# Side-chain substitutions in a minibinder against a Streptomyces DUF1877 protein

The target is a DUF1877 family protein from an unclassified Streptomyces.

Target sequence: MSIIVEFFAAPDDASAARVLRTGPRRAFESLSFGNVDPEGAVIEWECLLSGGNFEELVEATEPRIIAGQNDDGCVVFAISPRLSATLAEAERSELEDSAVAWSVRHAEGREVMDAEIASVILGDLAALVASARGQGQGVYCWVA

Starting binder: MDMFDEILRAPSLSEEDRAFLRYMRDAYRRVADDPGSPEAREARRIFRENRKAFGLVLIRVPEFKGKARDYYLAFLPVIRLR

Every structure and effect described here is a model's prediction, untested by experiment.

## From the binder's tail to helix 3

In round 1, with D to E at position 70 and L to V at position 81, predicted binding appears diminished. Binder D70, on helix 4, forms a salt bridge with target R105; the longer glutamate keeps the charge but only grazes target R110. In the tail, L81 rests against target M1, whereas valine just brushes target N35. The pose shifts too, and either loss could be responsible. The starting design remains the baseline.

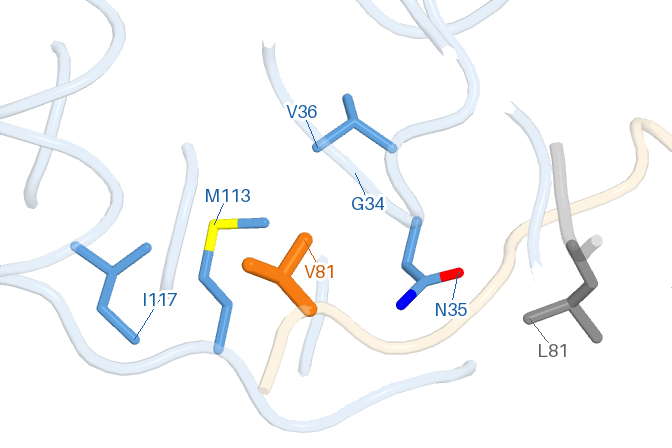
L to V at position 81 near target N35 and V36, with the old binder overlaid on the new pose; the old side chain is gray, the new one orange and target residues blue. The close-ups each come from a single predicted structure, whose polar contacts are dashed; the discussion ignores those that don't recur across predictions.

As for round 2, Y to R at position 23, the binder is predicted to bind far worse. Neither side chain makes lasting contact with the target from this helix 2 site, yet the pose moves and binder R51 loses its hydrogen bonds to the backbone of target T61 and P63. Perhaps the tyrosine supports the binder's own fold.

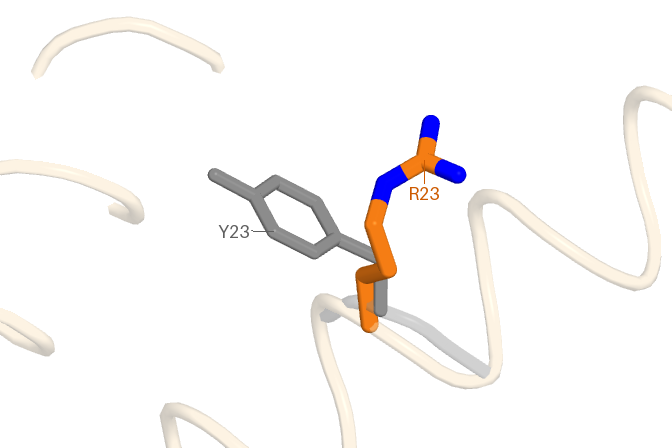
Y to R at position 23, with the old binder overlaid on the new pose and no target residue close enough to draw.

The round 3 variant, R to N at position 44, is modelled as a much weaker binder. From helix 3, the arginine lies against target D71 and pairs with its charge. Asparagine, short and neutral, holds on to nothing. The binder shifts and its R51 again loses its backbone bonds, suggesting that the salt bridge helps set this pose.

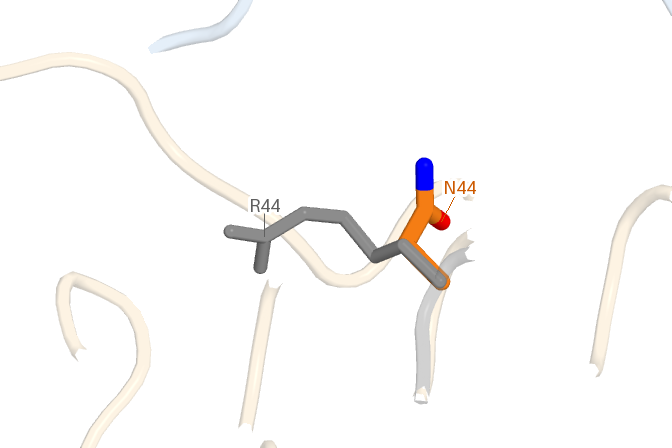
R to N at position 44, with the old binder overlaid on the new pose and no target residue within drawing range.

Round 4, R to K at position 51 with L to Y at position 56, leaves the binder far weaker in the prediction. On helix 3, lysine keeps the arginine's bonds to the backbone of target T61 and P63. Tyrosine keeps the leucine's packing against target V58 and E59, and even hydrogen-bonds to E59. These contacts do not explain the drop, and the baseline is unchanged.

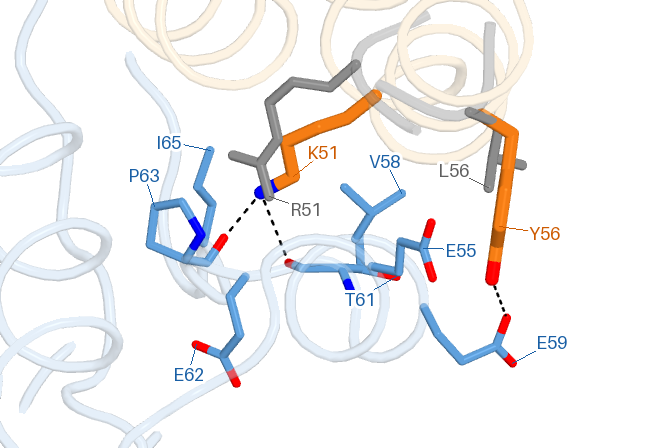
R to K at position 51 and L to Y at position 56, beside target V58, E59, T61 and P63.

## Helices 3 and 4 and the amino terminus

For round 5, F to Y at position 47 with P to A at position 77, the computed verdict is beneficial. Binder residue 47 has no stable target contact in either form, and residue 77 only skims target D37 before and after. Nearby contacts rearrange: binder R41 and R48 settle against target D72 and I65, while binder I59 leaves target F54. Alanine may steady helix 4 by restoring the backbone NH that proline lacks, but the two effects cannot be separated. Both substitutions enter the baseline.

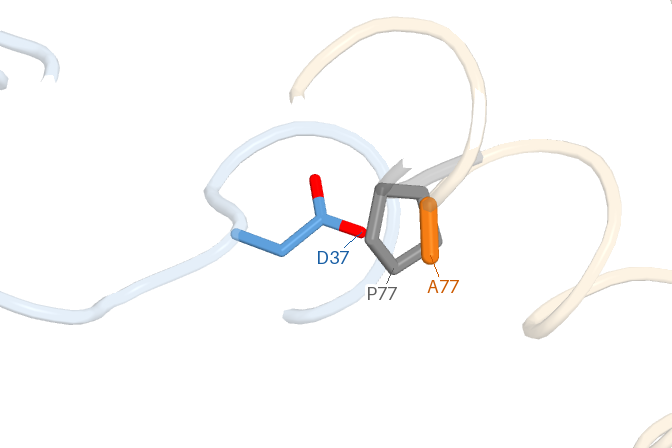
P to A at position 77, next to target D37.

Predicted binding after round 6, R to H at position 45 and K to Y at position 52, is weaker. Histidine meets target N70 much as arginine does. Binder K52 lies along target E59 and hydrogen-bonds to its backbone; tyrosine touches E59 and T61 but gives up that bond. The pair also removes positive charge from helix 3, plausibly a cost against this acidic surface. Neither is kept.

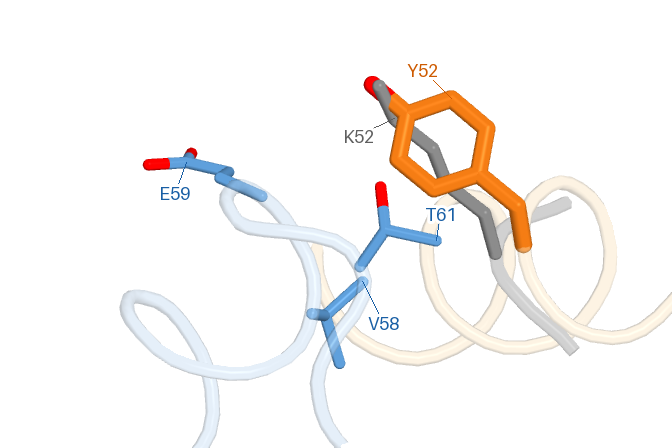
K to Y at position 52, alongside target V58, E59 and T61.

In round 7, with M to P at position 1, modelled binding appears essentially unaffected. The binder's first residue sits in a loop and makes no sustained target contact either way. The baseline keeps methionine.

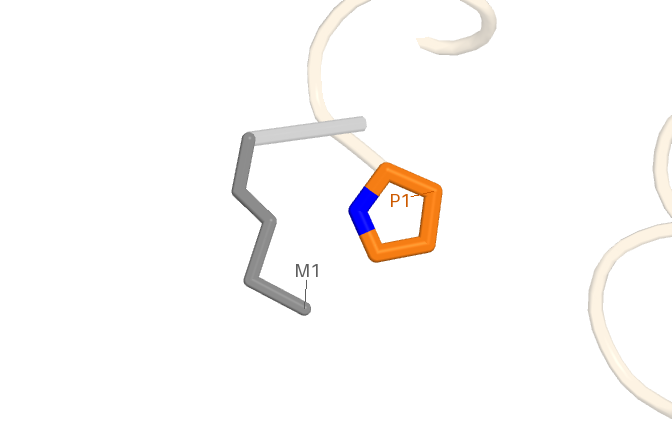
M to P at position 1, with the old binder overlaid on the new pose and no target residue near enough to show.

As for round 8, A to L at position 77 and I to T at position 79, the binder is expected to bind about as well as before. Leucine reaches farther than alanine, making contact with target D37 and R110, while threonine, like isoleucine, only grazes target E39. Putting a hydrophobic group against charged residues probably earns little. The baseline stands.

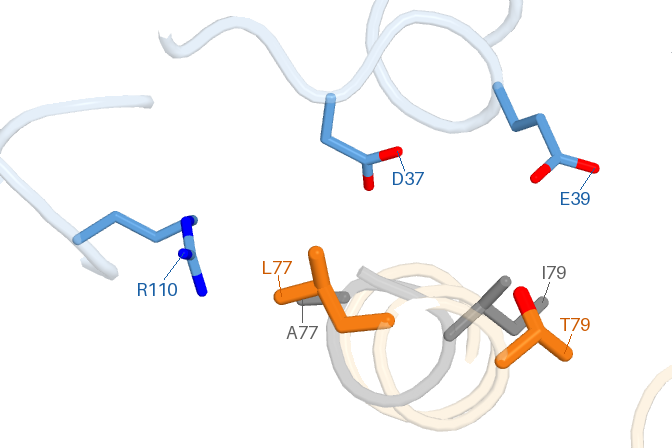
A to L at position 77 and I to T at position 79, near target D37, E39 and R110.

The round 9 variant, E to Q at position 49, is seemingly no different as a binder in the model. Both side chains make only glancing contact with target N70, so this helix 3 charge appears to matter little. Glutamate stays.

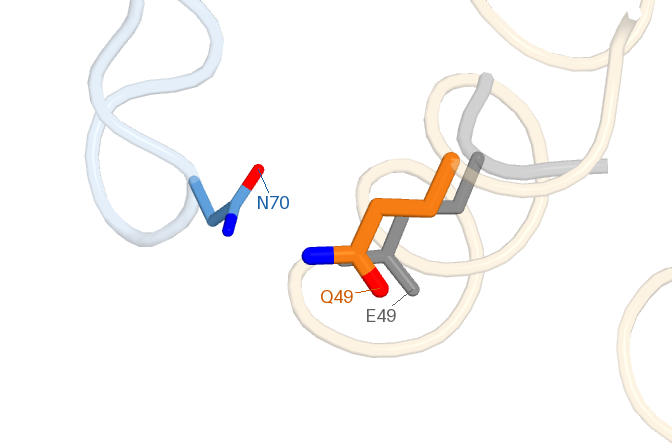
E to Q at position 49, near target N70.

## Around target F54 and the D37 edge

Round 10, I to V at position 59 with D to R at position 70, leaves a weaker predicted binder. Valine trades the isoleucine's contact with target V58 for F54, keeping E55. Arginine forfeits the salt bridge to target R105 and only brushes target E108. Both replacements of binder D70 lose that bridge and fare worse, which hints that it matters, although each comes with a second substitution. The baseline is retained.

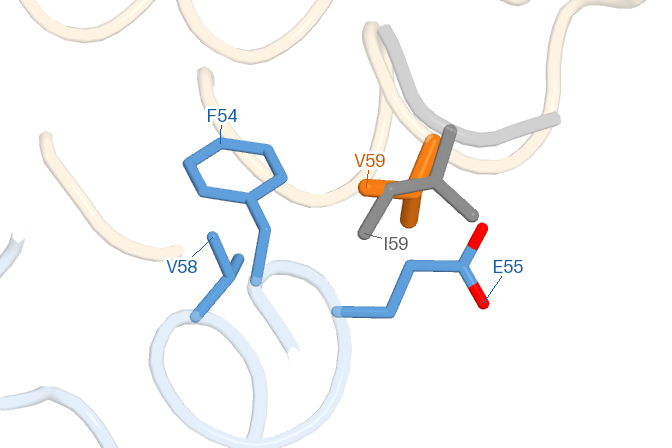
I to V at position 59, facing target F54, E55 and V58.

For round 11, R to M at position 69 with Y to I at position 71, the modelled verdict is favorable. Binder R69 touches target F54 but carries its positive charge close to target R105. Methionine removes that repulsion and lays a flexible, nonpolar chain against target E44, C47 and F54. Binder residue 71 stays off the interface in both forms, so methionine is the likelier contributor, though it is not tested alone. Binder R48 also gains hydrogen bonds to the backbone of target Q69 and D71. Both substitutions join the baseline.

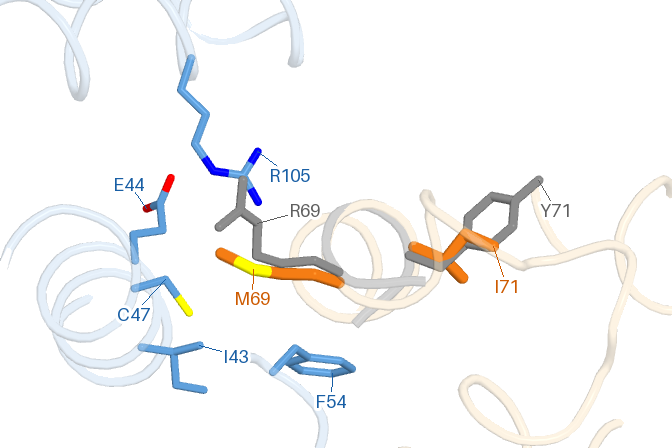
R to M at position 69 and Y to I at position 71, with target I43, E44, C47, F54 and R105.

Computed binding after round 12, R to L at position 82, is weaker. The binder's terminal arginine lies across target M1 and I3, whereas leucine finds no lasting partner. Those neighbors are hydrophobic, but reach seems to count for more than nonpolar character here. Binder R41 also loses its salt bridge to target D72. R82 stays.

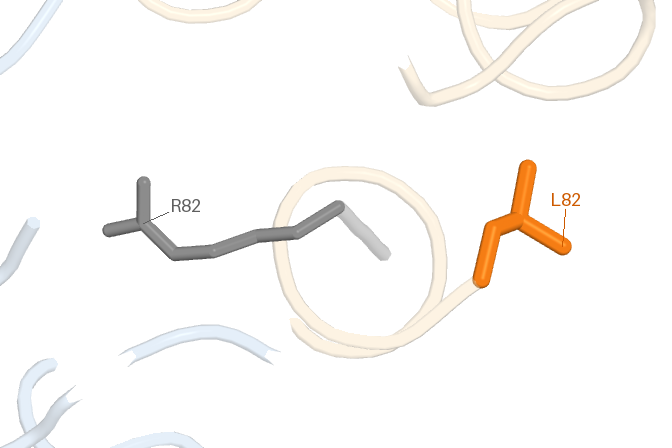
R to L at position 82, with the old binder overlaid on the new pose and no target residue close enough to appear.

In round 13, with R to H at position 80, predicted binding appears enhanced. At the end of helix 4, arginine rests on target D37 and forms a salt bridge with E39. Histidine gives up the bridge, but hydrogen-bonds to D37 and fits against both acids. Binder Y47 now packs against target E39 as well, so the compact ring may leave more room around that glutamate. H80 goes into the baseline.

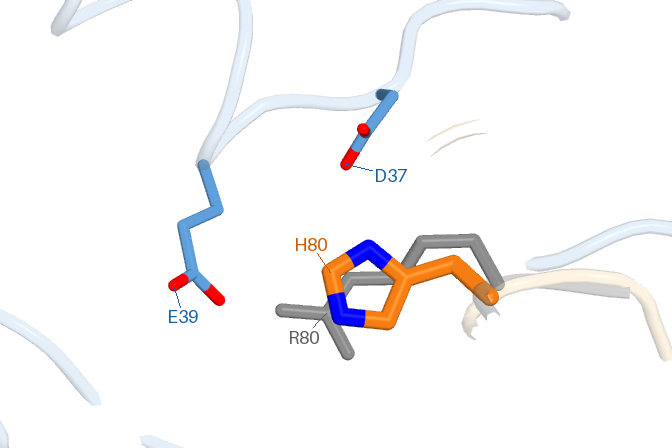
R to H at position 80, beside target D37 and E39.

As for round 14, A to Y at position 68 and Y to V at position 72, the binder fares far worse in the prediction. In the baseline, binder A68 sits against target F54, and Y72 covers target I43 and F54. The variant cannot be placed reliably, so its contacts are unknown. Crowding at 68, lost aromatic packing at 72, or both could be the cause. The pair is dropped.

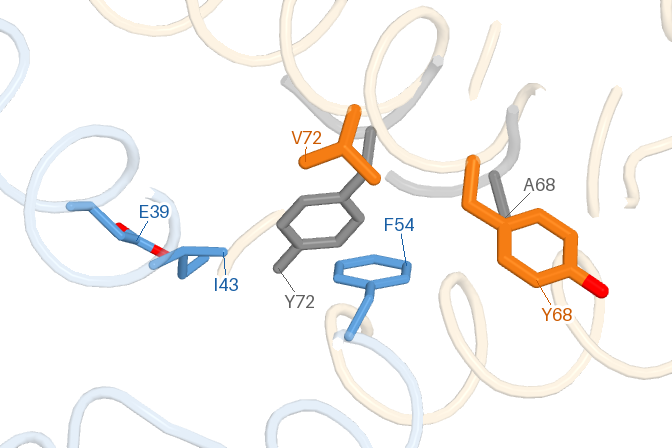
A to Y at position 68 and Y to V at position 72, overlaid on the earlier pose with target E39, I43 and F54.

## Along target V58 and the following loop

The round 15 variant, G to R at position 55 with L to V at position 76, is modelled as a weaker binder. Glycine scarcely meets target V58; arginine packs against it and bonds to the backbone of target E62. On helix 4, residue 76 moves its contact from target E39 to D37. Meanwhile, binder R51 and K52 lose their bonds to the backbone of target T61 and E59, perhaps because bulk at 55 displaces helix 3. The baseline holds.

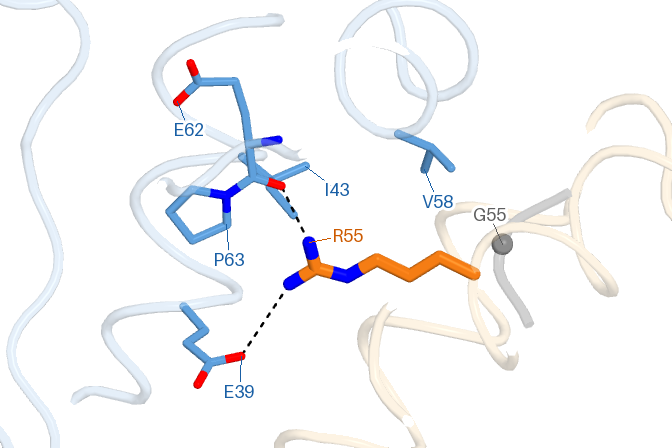
G to R at position 55, with target V58, E62 and P63.

Round 16, R to V at position 48, leaves predicted binding about equally good. Binder R48 touches target I65 and hydrogen-bonds to the backbone of Q69 and D71. Valine loses the bonds but packs against I65 and Q69, so nonpolar contact may be an adequate replacement. The baseline keeps arginine.

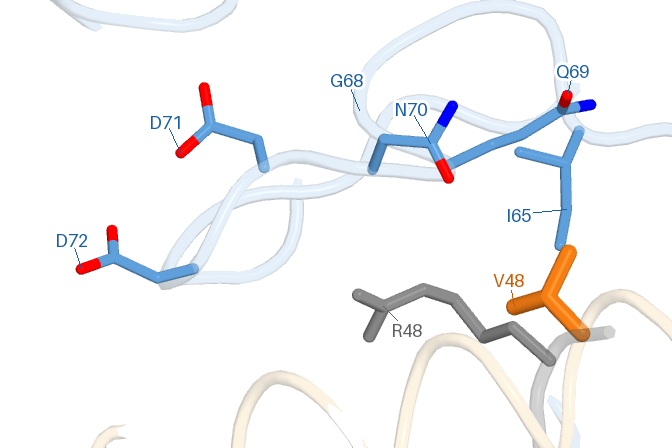
R to V at position 48, by target I65, Q69 and D71.

For round 17, L to P at position 56 with L to N at position 73, the computed verdict is strongly detrimental. Proline still touches target V58, but is liable to distort helix 3. Binder L73 covers target G40 and E44; asparagine hydrogen-bonds to E44 but leaves G40. Binder R51 and K52 again lose their bonds to target T61 and E59. Either substitution could be at fault, and neither is kept.

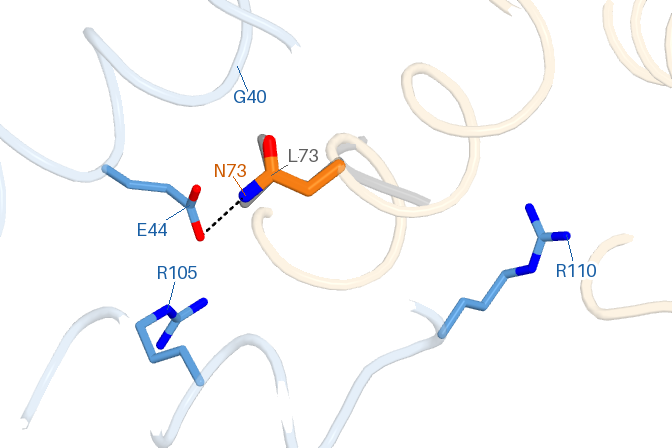
L to N at position 73, near target G40 and E44.

Predicted binding after round 18, K to F at position 52 and G to L at position 55, is far weaker. Phenylalanine rests against target E62 and cannot make the lysine's hydrogen bond to target E59. Leucine adds packing on target F54 and V58, yet binder R51 loses its bond to target T61. As in round 15, filling the space at glycine accompanies a disturbed helix 3, although the partner substitution may contribute. The baseline stays.

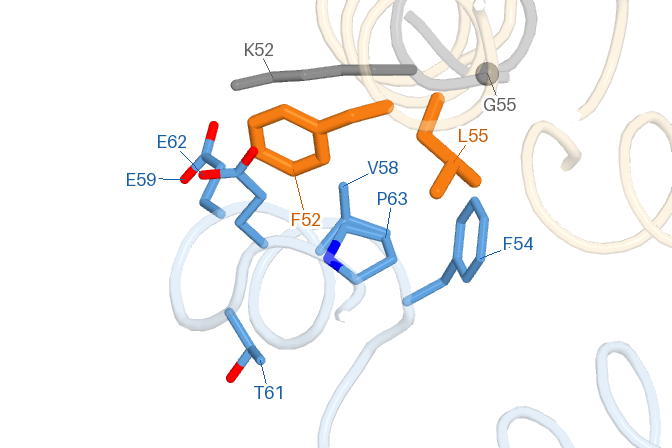
K to F at position 52 and G to L at position 55, with target F54, V58, E59, T61 and E62.

## The assembled complex

The best design overall is the baseline from round 13, which carries Y47, M69, I71, A77 and H80. It is predicted to bind far better than the start, with a confidently modelled interface.

Final binder: MDMFDEILRAPSLSEEDRAFLRYMRDAYRRVADDPGSPEAREARRIYRENRKAFGLVLIRVPEFKGKAMDIYLAFLAVIHLR

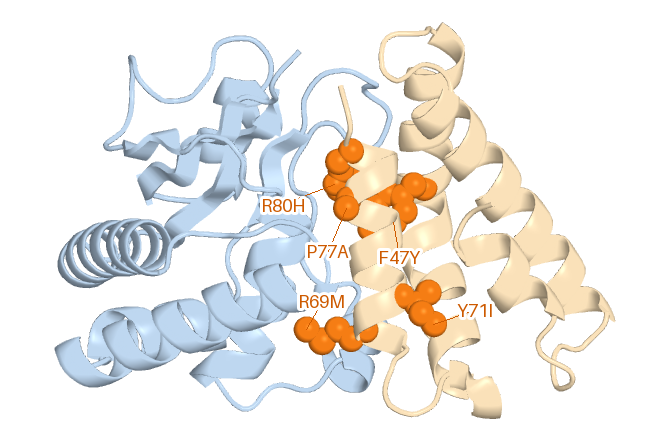
The whole final complex, with the target pale blue, the binder pale orange and side chains that differ from the start as orange spheres.

## What this target wants

The predictions favor nonpolar cover for the target's I43, C47, F54 and V58 patch, supplied by binder L56, I59, A68, M69 and Y72, with L73 over neighboring G40. An uncharged, flexible chain seems to suit binder position 69, while aspartate at 70 pairs with target R105.

Around that patch, they favor well-placed polar groups. Binder R51 and K52 bond to the target backbone at E59, T61 and P63, and R41 pairs with target D72. Binder Y47 and R51 engage target E39, a compact H80 bonds to target D37, and the long R82 reaches target M1 and I3. Binder positions 1, 48 and 49 tolerate the substitutions tried, as do 77 and 79 in round 8.

The clearest predicted costs from single substitutions come from replacing binder Y23 or R44 in the starting design and, less severely, R82 later on. Paired substitutions argue more tentatively against aromatics at 52, bulk at 55, tyrosine or proline at 56, and disturbing A68, D70, Y72 or L73. An added contact is no guarantee of better predicted binding, especially when it displaces the backbone hydrogen bonds made by helix 3.